Design review of an antibody Fv against a DUF2949 protein

The chemical problem at this site is a surface that mixes charge with grease. The target, a DUF2949 domain-containing protein from Cyanobacteriota, presents helices and a terminal loop where many acidic side chains and a few basic ones lie among aromatic and aliphatic groups. A binder has to cover the nonpolar parts without burying a charge that has no partner.

Target sequence: MRAPTQNELIRFIDQEIDISPDSLAMAIRQSQTSLGSLPMILWQYGLVNLNQLEKIFVWLEDFDTI

Starting Fv: VH: QVQLVESGGGVVQPGRSLRLSCAASGFTVSVYKMHWVRQAPGKGLEWVAVIKPDGSEKYYADSVKGRFTISRDNSKNTLYLQMNSLRAEDTAVYYCARILRASSLVSGIKNIWGQGTMVTVSS VL: DIQMTQSPSTLSASVGDRVTITCRASQSVSSYLAWYQQKPGKAPKLLIYKASSLQSGVPLRFSGSGSGTEFTLTISSLQPDDFATYYCQQDYSLLTFGQGTKVEIK

Folding the sequences together gives this model.
């Protein structure tokens, strides 16, 4: 069982989470220079609400399960 | 509007092959595991196969192992089921489906089923 | 392979009745159990996920309970729209369905 790649996560967020392209782009840049994961950065910068964050974590949990 | 549409069903003789297609729209198939599920006329649902998001692993029901192959073309947002050495007992409506184990508590990520395509295997 | 056994196979009931359908797994599936409703000519519709969580848009008269090996689906007051076939499904290990329970008009 593997974690999704950064690109797979970005594709999911772009498709399933209502977030502006500029906000997503900023969070992606920040994730390249910090220890925090992309979902943590989105949450820390207030770019997603709690329901959206839960949606990301539900998808992460299910991603590579059989 | 998210949708799965199966195609490629038909009437074939035993021993022949068919390839089913499942076209996805309104969502990106490449980030989801995908399933085939079948239902013989008047019978219950039977899981057939699953494929991981990147196609790296595939699993099959014992009833179809060695005869059926699930595959995906993520660039075309499409799932396939190659069915070889067909038998009368393979007669069923075939559904493709997106099925998540821990369905989201929010309504935006839910299970999706196609309407099915009928495969009839008879002489 | 995890076997899922439903009971009863067929159930006759009247509008307003309380209906209970049971599902037994051959080994523990934890809470990875879903309930589906299917009407003729239609794809299955998800009612309950994680054994007891109600899917969005499903009437409150539907409820699920159980964990491990024994699970129930309950319809508190049967409505005309509820005459259908119901399936349990585990996804703890691969995916398997129960054989179905047809709920018919008495």
């Amino acid at each position: 069982m593997r974690a999704p790649t950064q690109n797979e996560l970005i594709r999911f967020i772009d498709q399933e989470i209502d977030i502006s392209p500029d906000s997503l782009a900023m969070a992606i840049r920040q994730s390249q220079t910090s220890l925090g994961s992309l979902p943590m950065i989105l949450w820390q910068y207030g770019l997603v609400n709690l329901n959206q964050l839960e949606k990301i974590f539900v998808w992460l949990e299910d991603f590579d399960t059989i | 509007q998210v949708q799965l549409v199966e195609s490629g069903g038909g009437v074939v003789q035993p021993g022949r092959s068919l390839r089913l297609s499942c076209a996805a729209s309104g969502f990106t198939v490449s980030v989801y595991k995908m399933h085939w599920v079948r239902q013989a006329p008047g019978k219950g649902l039977e899981w057939v196969a699953v494929i991981k998001p990147d196609g790296s692993e595939k699993y099959y029901a014992d009833s179809v192992k060695g005869r059926f192959t699930i595959s995906r073309d993520n660039s075309k947002n499409t799932l396939y089921l190659q069915m070889n050495s067909l038998r009368a007992e393979d007669t069923a409506v075939y559904y493709c489906a997106r099925i998540l184990r821990a369905s989201s508590l929010v309504s935006g990520i839910k299970n999706i089923w196609g309407q099915g395509t009928m495969v009839t295997v008879s002489s | 392979d995890i076997q899922m056994t439903q009971s009863p196979s067929t159930l006759s009931a009247s509008v307003g009745d309380r209906v209970t359908i049971t599902c037994r797994a051959s080994q523990s599936v934890s809470s990875y159990l879903a309930w589906y409703q299917q009407k003729p000519g239609k794809a299955p519709k998800l009612l309950i996920y994680k054994a007891s969580s109600l899917q969005s848009g499903v009437p409150l008269r539907f409820s699920g309970s159980g964990s491990g090996t024994e699970f129930t689906l309950t319809i508190s007051s049967l409505q005309p729209d509820d005459f259908a076939t119901y399936y349990c499904q585990q996804d703890y290990s691969l995916l398997t369905f129960g054989q179905g329970t047809k709920v018919e008009i008495k």

Every structure and binding outcome here is computed, and none is measured. Numbering runs sequentially along each chain and follows no antibody scheme. Binder residues are marked heavy or light. Each mutant is built on and compared with the reference, the best design up to that point.

Mutant 1. Predicted affinity for the target after heavy L100->N is reduced. In CDR-H3, the leucine rests against target D62, while the asparagine mutant has no reliable docked structure. Although its neighbour is an acid, this position probably needs nonpolar bulk, either to fill the interface or to support the loop.

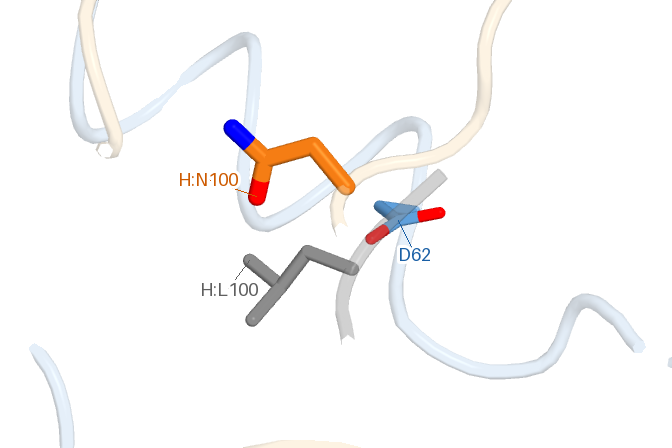
Heavy L100->N beside target D62, with the old side chain gray, the new one orange and target residues blue. Only one of the repeated predictions is pictured each time, with dashes for its possible hydrogen bonds; only those that persist from model to model count as bonds in the text.

Mutant 2. The heavy Y32->S mutant is predicted to associate with the target less readily than the reference. This CDR-H1 tyrosine hydrogen-bonds to target E16 and lays its ring against target W59. The mutant's placement is uncertain. Serine keeps a hydroxyl, but presumably lacks the reach and flat surface to do either job.

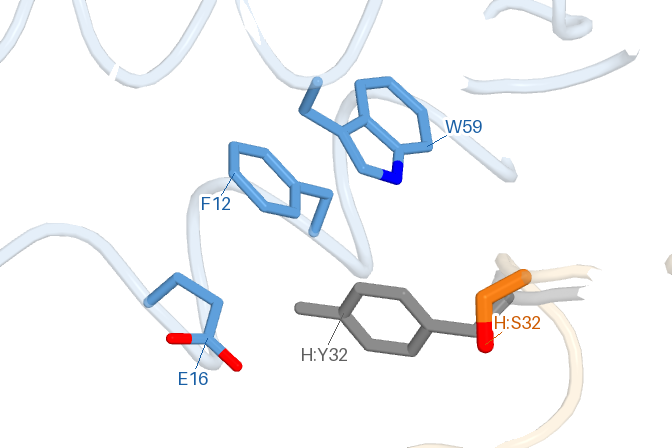
Heavy Y32->S, laid onto the earlier design's pose, with target F12, E16 and W59.

Mutant 3. With heavy V106->S + G108->N, computed affinity rises above the reference. In CDR-H3, the valine lies against target K55, and the glycine only grazes target E16 and K55. Their replacements both hydrogen-bond to target E54, and the asparagine also meets target N51. Elsewhere, heavy T28 gains a hydrogen bond to target Q15, while heavy E57 comes near the like-charged target D64. Neutral donors plausibly suit this polar stretch of helix, though neither edit can be credited alone. The pair is carried forward as the new reference.

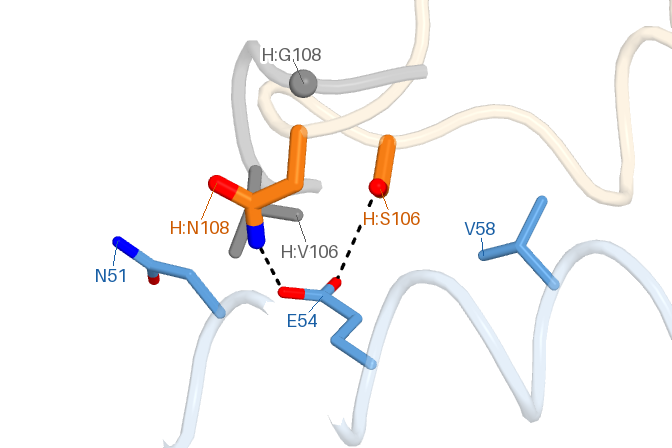
Heavy V106->S + G108->N with target N51, E54 and V58, the old binder laid onto the new pose.

Mutant 4. The predicted binding verdict for heavy S104->N + N108->R is steady. Heavy N104 makes firmer contact with target E61 than the serine does. Heavy R108 replaces a hydrogen bond to target E54 with a salt bridge and also bonds to target N51, but heavy S106 loses its bond to target E54. The changes may cancel, since an exposed ion pair often gains little over contact with water. The reference stays.

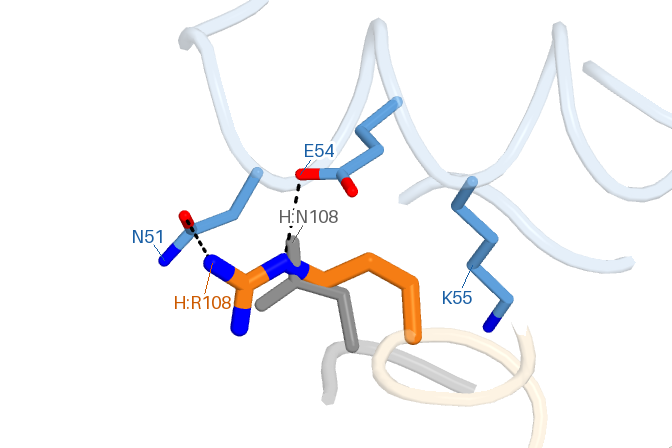
Heavy N108->R with target N51, E54 and K55.

Mutant 5. After heavy R101->K, the binder is expected to bind as before. Both CDR-H3 residues lie against target T65 and bond to target D62 through their own backbone. Lysine adds a hydrogen bond to the backbone of target I66, while heavy S106 loses its bond to target E54. Arginine's guanidinium group appears dispensable, but the edit is not kept.

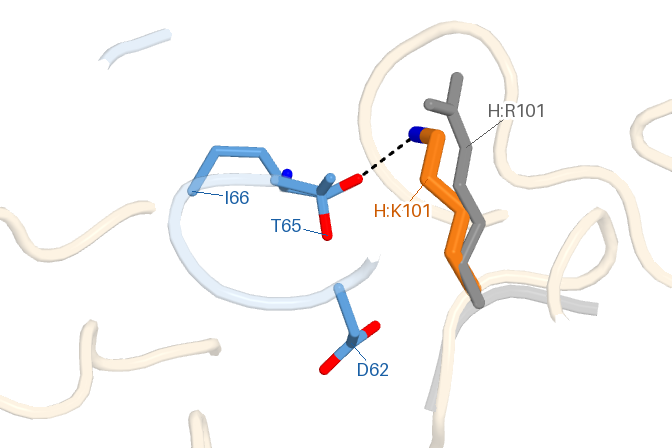
Heavy R101->K with target D62, T65 and I66.

Mutant 6. Predicted affinity after heavy R101->N is essentially unchanged. Asparagine preserves the backbone bond to target D62 and the contact with target T65, although the heavy S106 bond again drops out. Since removing the charge costs little, this position probably contributes mainly through its backbone. The reference keeps arginine.

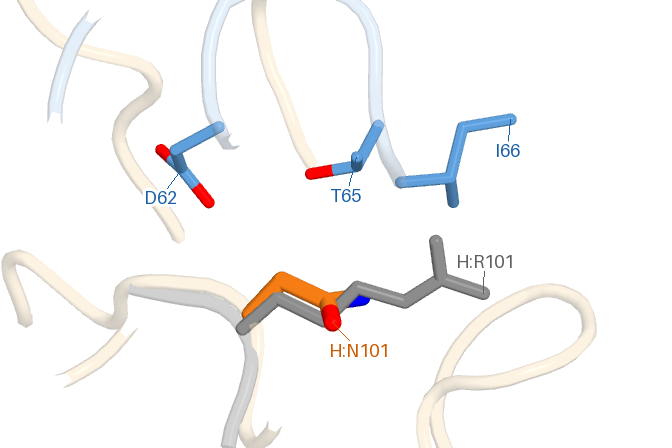
Heavy R101->N with target D62, T65 and I66.

Mutant 7. The heavy K33->E + N108->D mutant is predicted to associate far less readily than the reference. Heavy K33, in CDR-H1, forms a salt bridge with target D62 and a hydrogen bond to target T65, while heavy N108 bonds to target E54. No dependable complex emerges for the mutant. Each edit puts an acid where an acid is the partner, so repulsion is a reasonable inference, but this mutant cannot divide the blame.

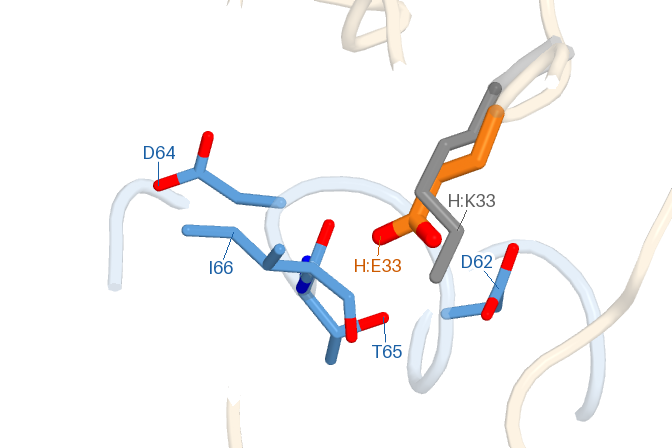
Heavy K33->E, laid onto the earlier design's pose, with target D62, D64, T65 and I66.

Mutant 8. With heavy S30->Q, computed affinity roughly matches the reference. The CDR-H1 serine hydrogen-bonds to target R11, whereas glutamine simply leans against it. That bond seems to be worth little, or the new contact makes up for it. The edit is not kept.

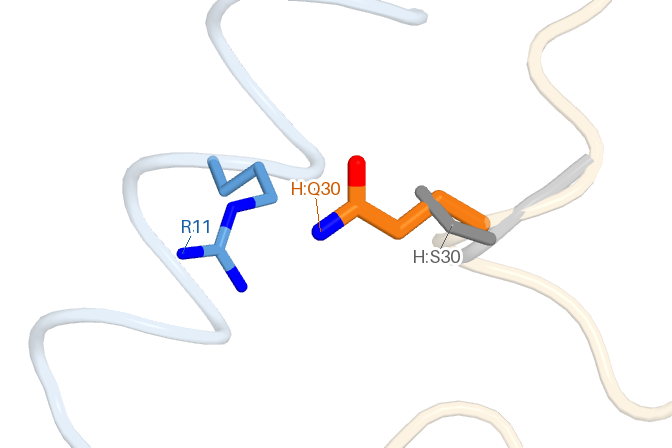
Heavy S30->Q with target R11.

Mutant 9. The predicted binding verdict for heavy V31->K + Y32->K is much worse. The original CDR-H1 pair covers target R11, F12, E16 and W59, and the backbone of heavy V31 bonds to target W59. The mutant cannot be placed with confidence. Lysines might seem to suit target E16, but together they probably bring charge onto an aromatic patch while removing the ring that covers it.

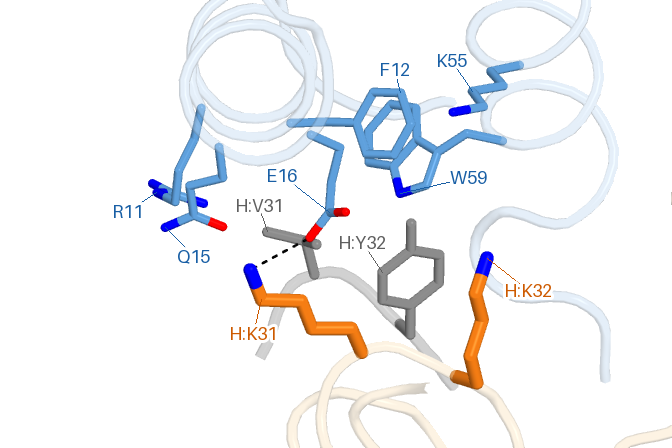
Heavy V31->K + Y32->K with target R11, F12, Q15, E16, K55 and W59.

Mutant 10. After heavy F27->Y + Y59->M, the binder is expected to bind more loosely. Either ring at heavy 27, in CDR-H1, only brushes target E16, and methionine in CDR-H2 keeps the tyrosine's contact with target I66. The visible losses are indirect, as heavy T28 gives up its hydrogen bonds to target Q15 and E16. A shift in CDR-H1 could be responsible, but neither edit is isolated.

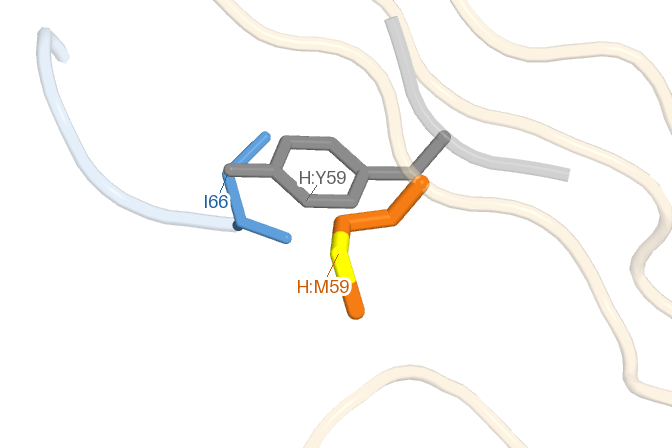
Heavy Y59->M with target I66.

Mutant 11. Predicted affinity after heavy S30->Q + L100->R is reduced. The reference has the serine bonded to target R11 and the leucine against target D62, while the mutant's pose is unresolved. Heavy S30->Q is neutral alone, which points to the arginine. A possible salt bridge apparently does not replace the leucine's nonpolar fit, in line with mutant 1.

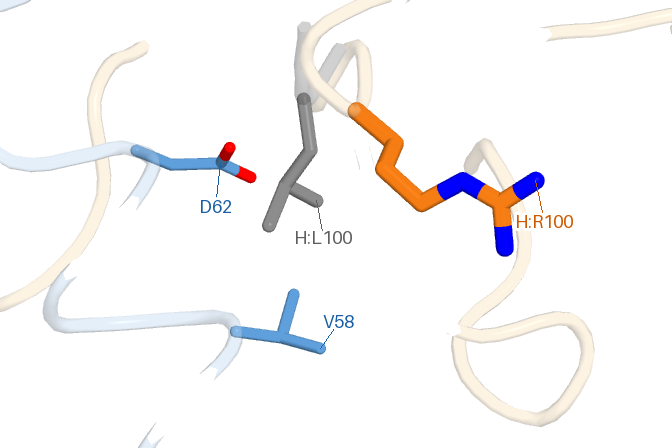
Heavy L100->R with target V58 and D62.

Mutant 12. The heavy Y32->G mutant is predicted to associate far less readily than the reference. Glycine removes the ring that touches target F12 and W59, along with the hydroxyl that bonds to target E16, and no convincing pose remains. It may also loosen CDR-H1. Together with the serine mutant, this marks the tyrosine as a likely anchor.

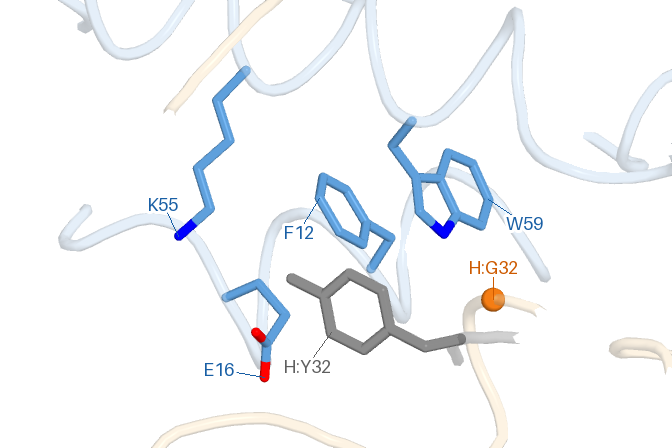
Heavy Y32->G, laid onto the earlier design's pose, with target F12, E16, K55 and W59.

Mutant 13. With heavy N111->E + light S30->D, computed affinity stays level with the reference. These positions, in CDR-H3 and CDR-L1, make no lasting contact with the target before or after. Added negative charge seems tolerable away from the interface. Neither edit is kept.

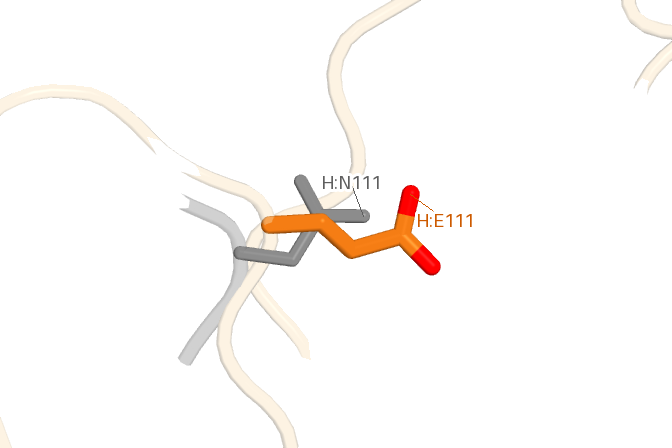
Heavy N111->E, with no target residue close enough to be drawn.

Mutant 14. The predicted binding verdict for heavy V31->F is improved. Phenylalanine keeps the valine's contacts with target R11, F12 and E16 and its backbone bond to target W59, and extends to target Q15. Heavy T28 loses its hydrogen bond to target Q15, and heavy S30 its bond to target R11. Fuller nonpolar coverage of the helix face probably outweighs those losses. This mutant becomes the reference.

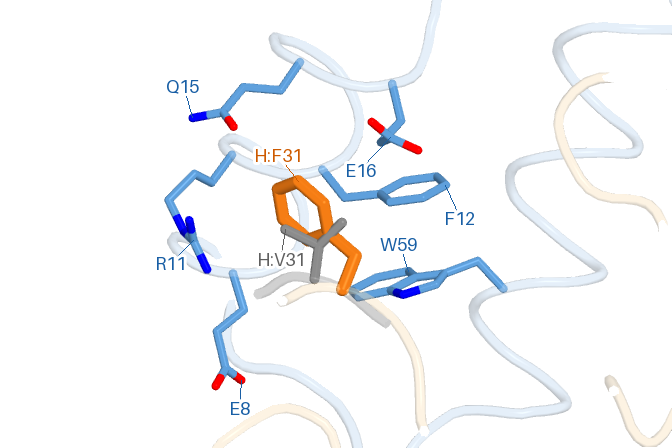
Heavy V31->F with target E8, R11, F12, Q15, E16 and W59.

Mutant 15. After heavy S30->D + light L94->R, the binder is expected to bind much more loosely. Aspartate turns a glancing contact with target R11 into a salt bridge, and arginine in CDR-L3 still touches target I66, as the leucine does. These contacts do not explain the drop. Placing a charge against the isoleucine may be costly, but the edits are not tested separately.

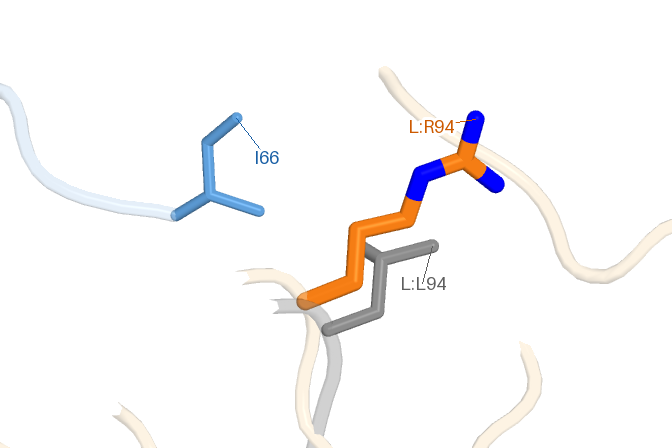
Light L94->R with target I66.

Mutant 16. Predicted affinity after heavy F27->R + N108->D is about unchanged, and the reference stays. Where phenylalanine only skims target E16, arginine forms a salt bridge with target D18 but approaches the positive target K55. Aspartate draws back from target K55, and heavy T28 and Y32 lose their hydrogen bonds to target E16. Gains and losses may balance. Tolerance of heavy D108 here hints that heavy K33->E is the larger problem in mutant 7, though the backgrounds differ.

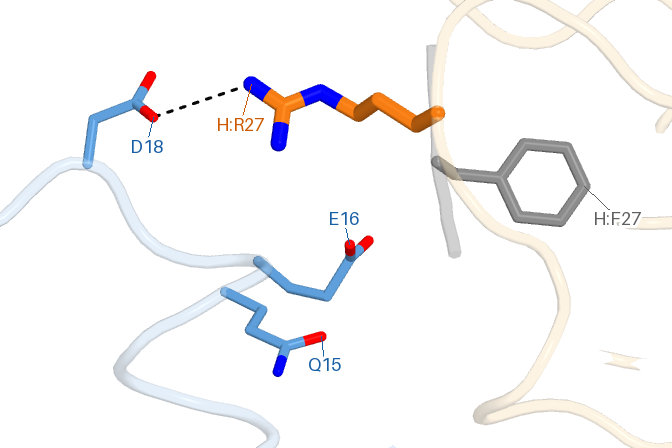
Heavy F27->R with target Q15, E16 and D18.

Mutant 17. The heavy F31->Y mutant is predicted to associate far less readily than the reference. Tyrosine retains the phenylalanine's contacts and adds a hydrogen bond to the backbone of target R11, while heavy A102 loses touch with target E61. The contacts give no clear reason for so large a fall. The hydroxyl may crowd the helix or cost more to strip of water than its bond repays.

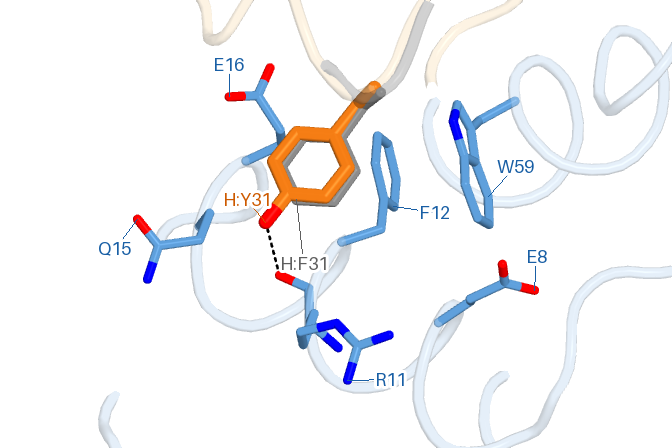
Heavy F31->Y with target E8, R11, F12, Q15, E16 and W59.

Mutant 18. With light S93->R, computed affinity rises above the reference, and the edit is kept. Both CDR-L3 residues only graze target I66, so direct contact does not explain the gain. Heavy N108 picks up hydrogen bonds to target N51 and E54, but these also appear in mutant 17. Longer-range attraction to the acidic target is one possibility.

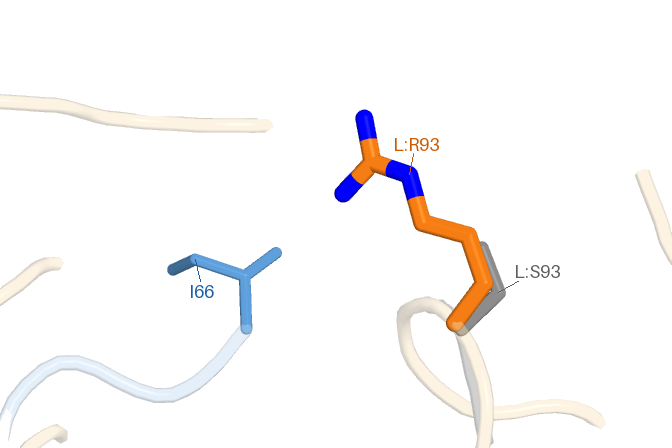
Light S93->R with target I66.

The best design is mutant 18, which carries heavy V31->F + V106->S + G108->N + light S93->R. Its predicted binding is far better than that of the start, with moderate confidence in the modelled interface.

Final Fv: VH: QVQLVESGGGVVQPGRSLRLSCAASGFTVSFYKMHWVRQAPGKGLEWVAVIKPDGSEKYYADSVKGRFTISRDNSKNTLYLQMNSLRAEDTAVYYCARILRASSLSSNIKNIWGQGTMVTVSS VL: DIQMTQSPSTLSASVGDRVTITCRASQSVSSYLAWYQQKPGKAPKLLIYKASSLQSGVPLRFSGSGSGTEFTLTISSLQPDDFATYYCQQDYRLLTFGQGTKVEIK

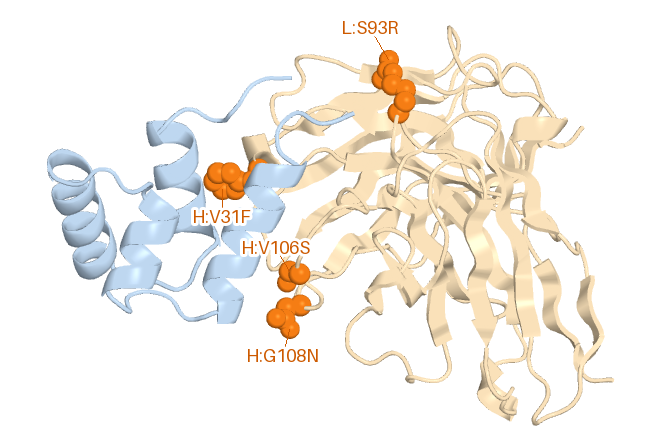
The whole final complex, with the target pale blue, the binder pale orange and side chains that differ from the start as orange spheres.

On the helical face around target F12, E16 and W59, the predictions favor two neighbouring rings: phenylalanine at heavy 31 for nonpolar cover, and tyrosine at heavy 32 for both packing and a hydrogen bond. Near target N51 and E54, they favor the neutral donors heavy S106 and N108 as a pair, though position 108 shows some tolerance for charge.

Toward the target's acidic end, they favor lysine at heavy 33 and leucine at heavy 100, both against target D62. Heavy 101 supplies a backbone bond and accepts arginine, lysine or asparagine. Heavy Y59 and light L94 cover target I66, and arginine is favored nearby at light 93. Heavy T28 on target E16, heavy K52 on target D64 and heavy I109 on target K55 and V58 also carry the modelled interface, but remain untested.

The predictions argue against shrinking heavy 32, putting tyrosine at heavy 31, or making heavy 100 polar. Lysines at heavy 31 and 32, an acid at heavy 33 and a charge at light 94 are also suspect, on the weaker evidence of paired edits. Throughout, preserving the ring and leucine packing is favored over adding a salt bridge or hydrogen bond for its own sake.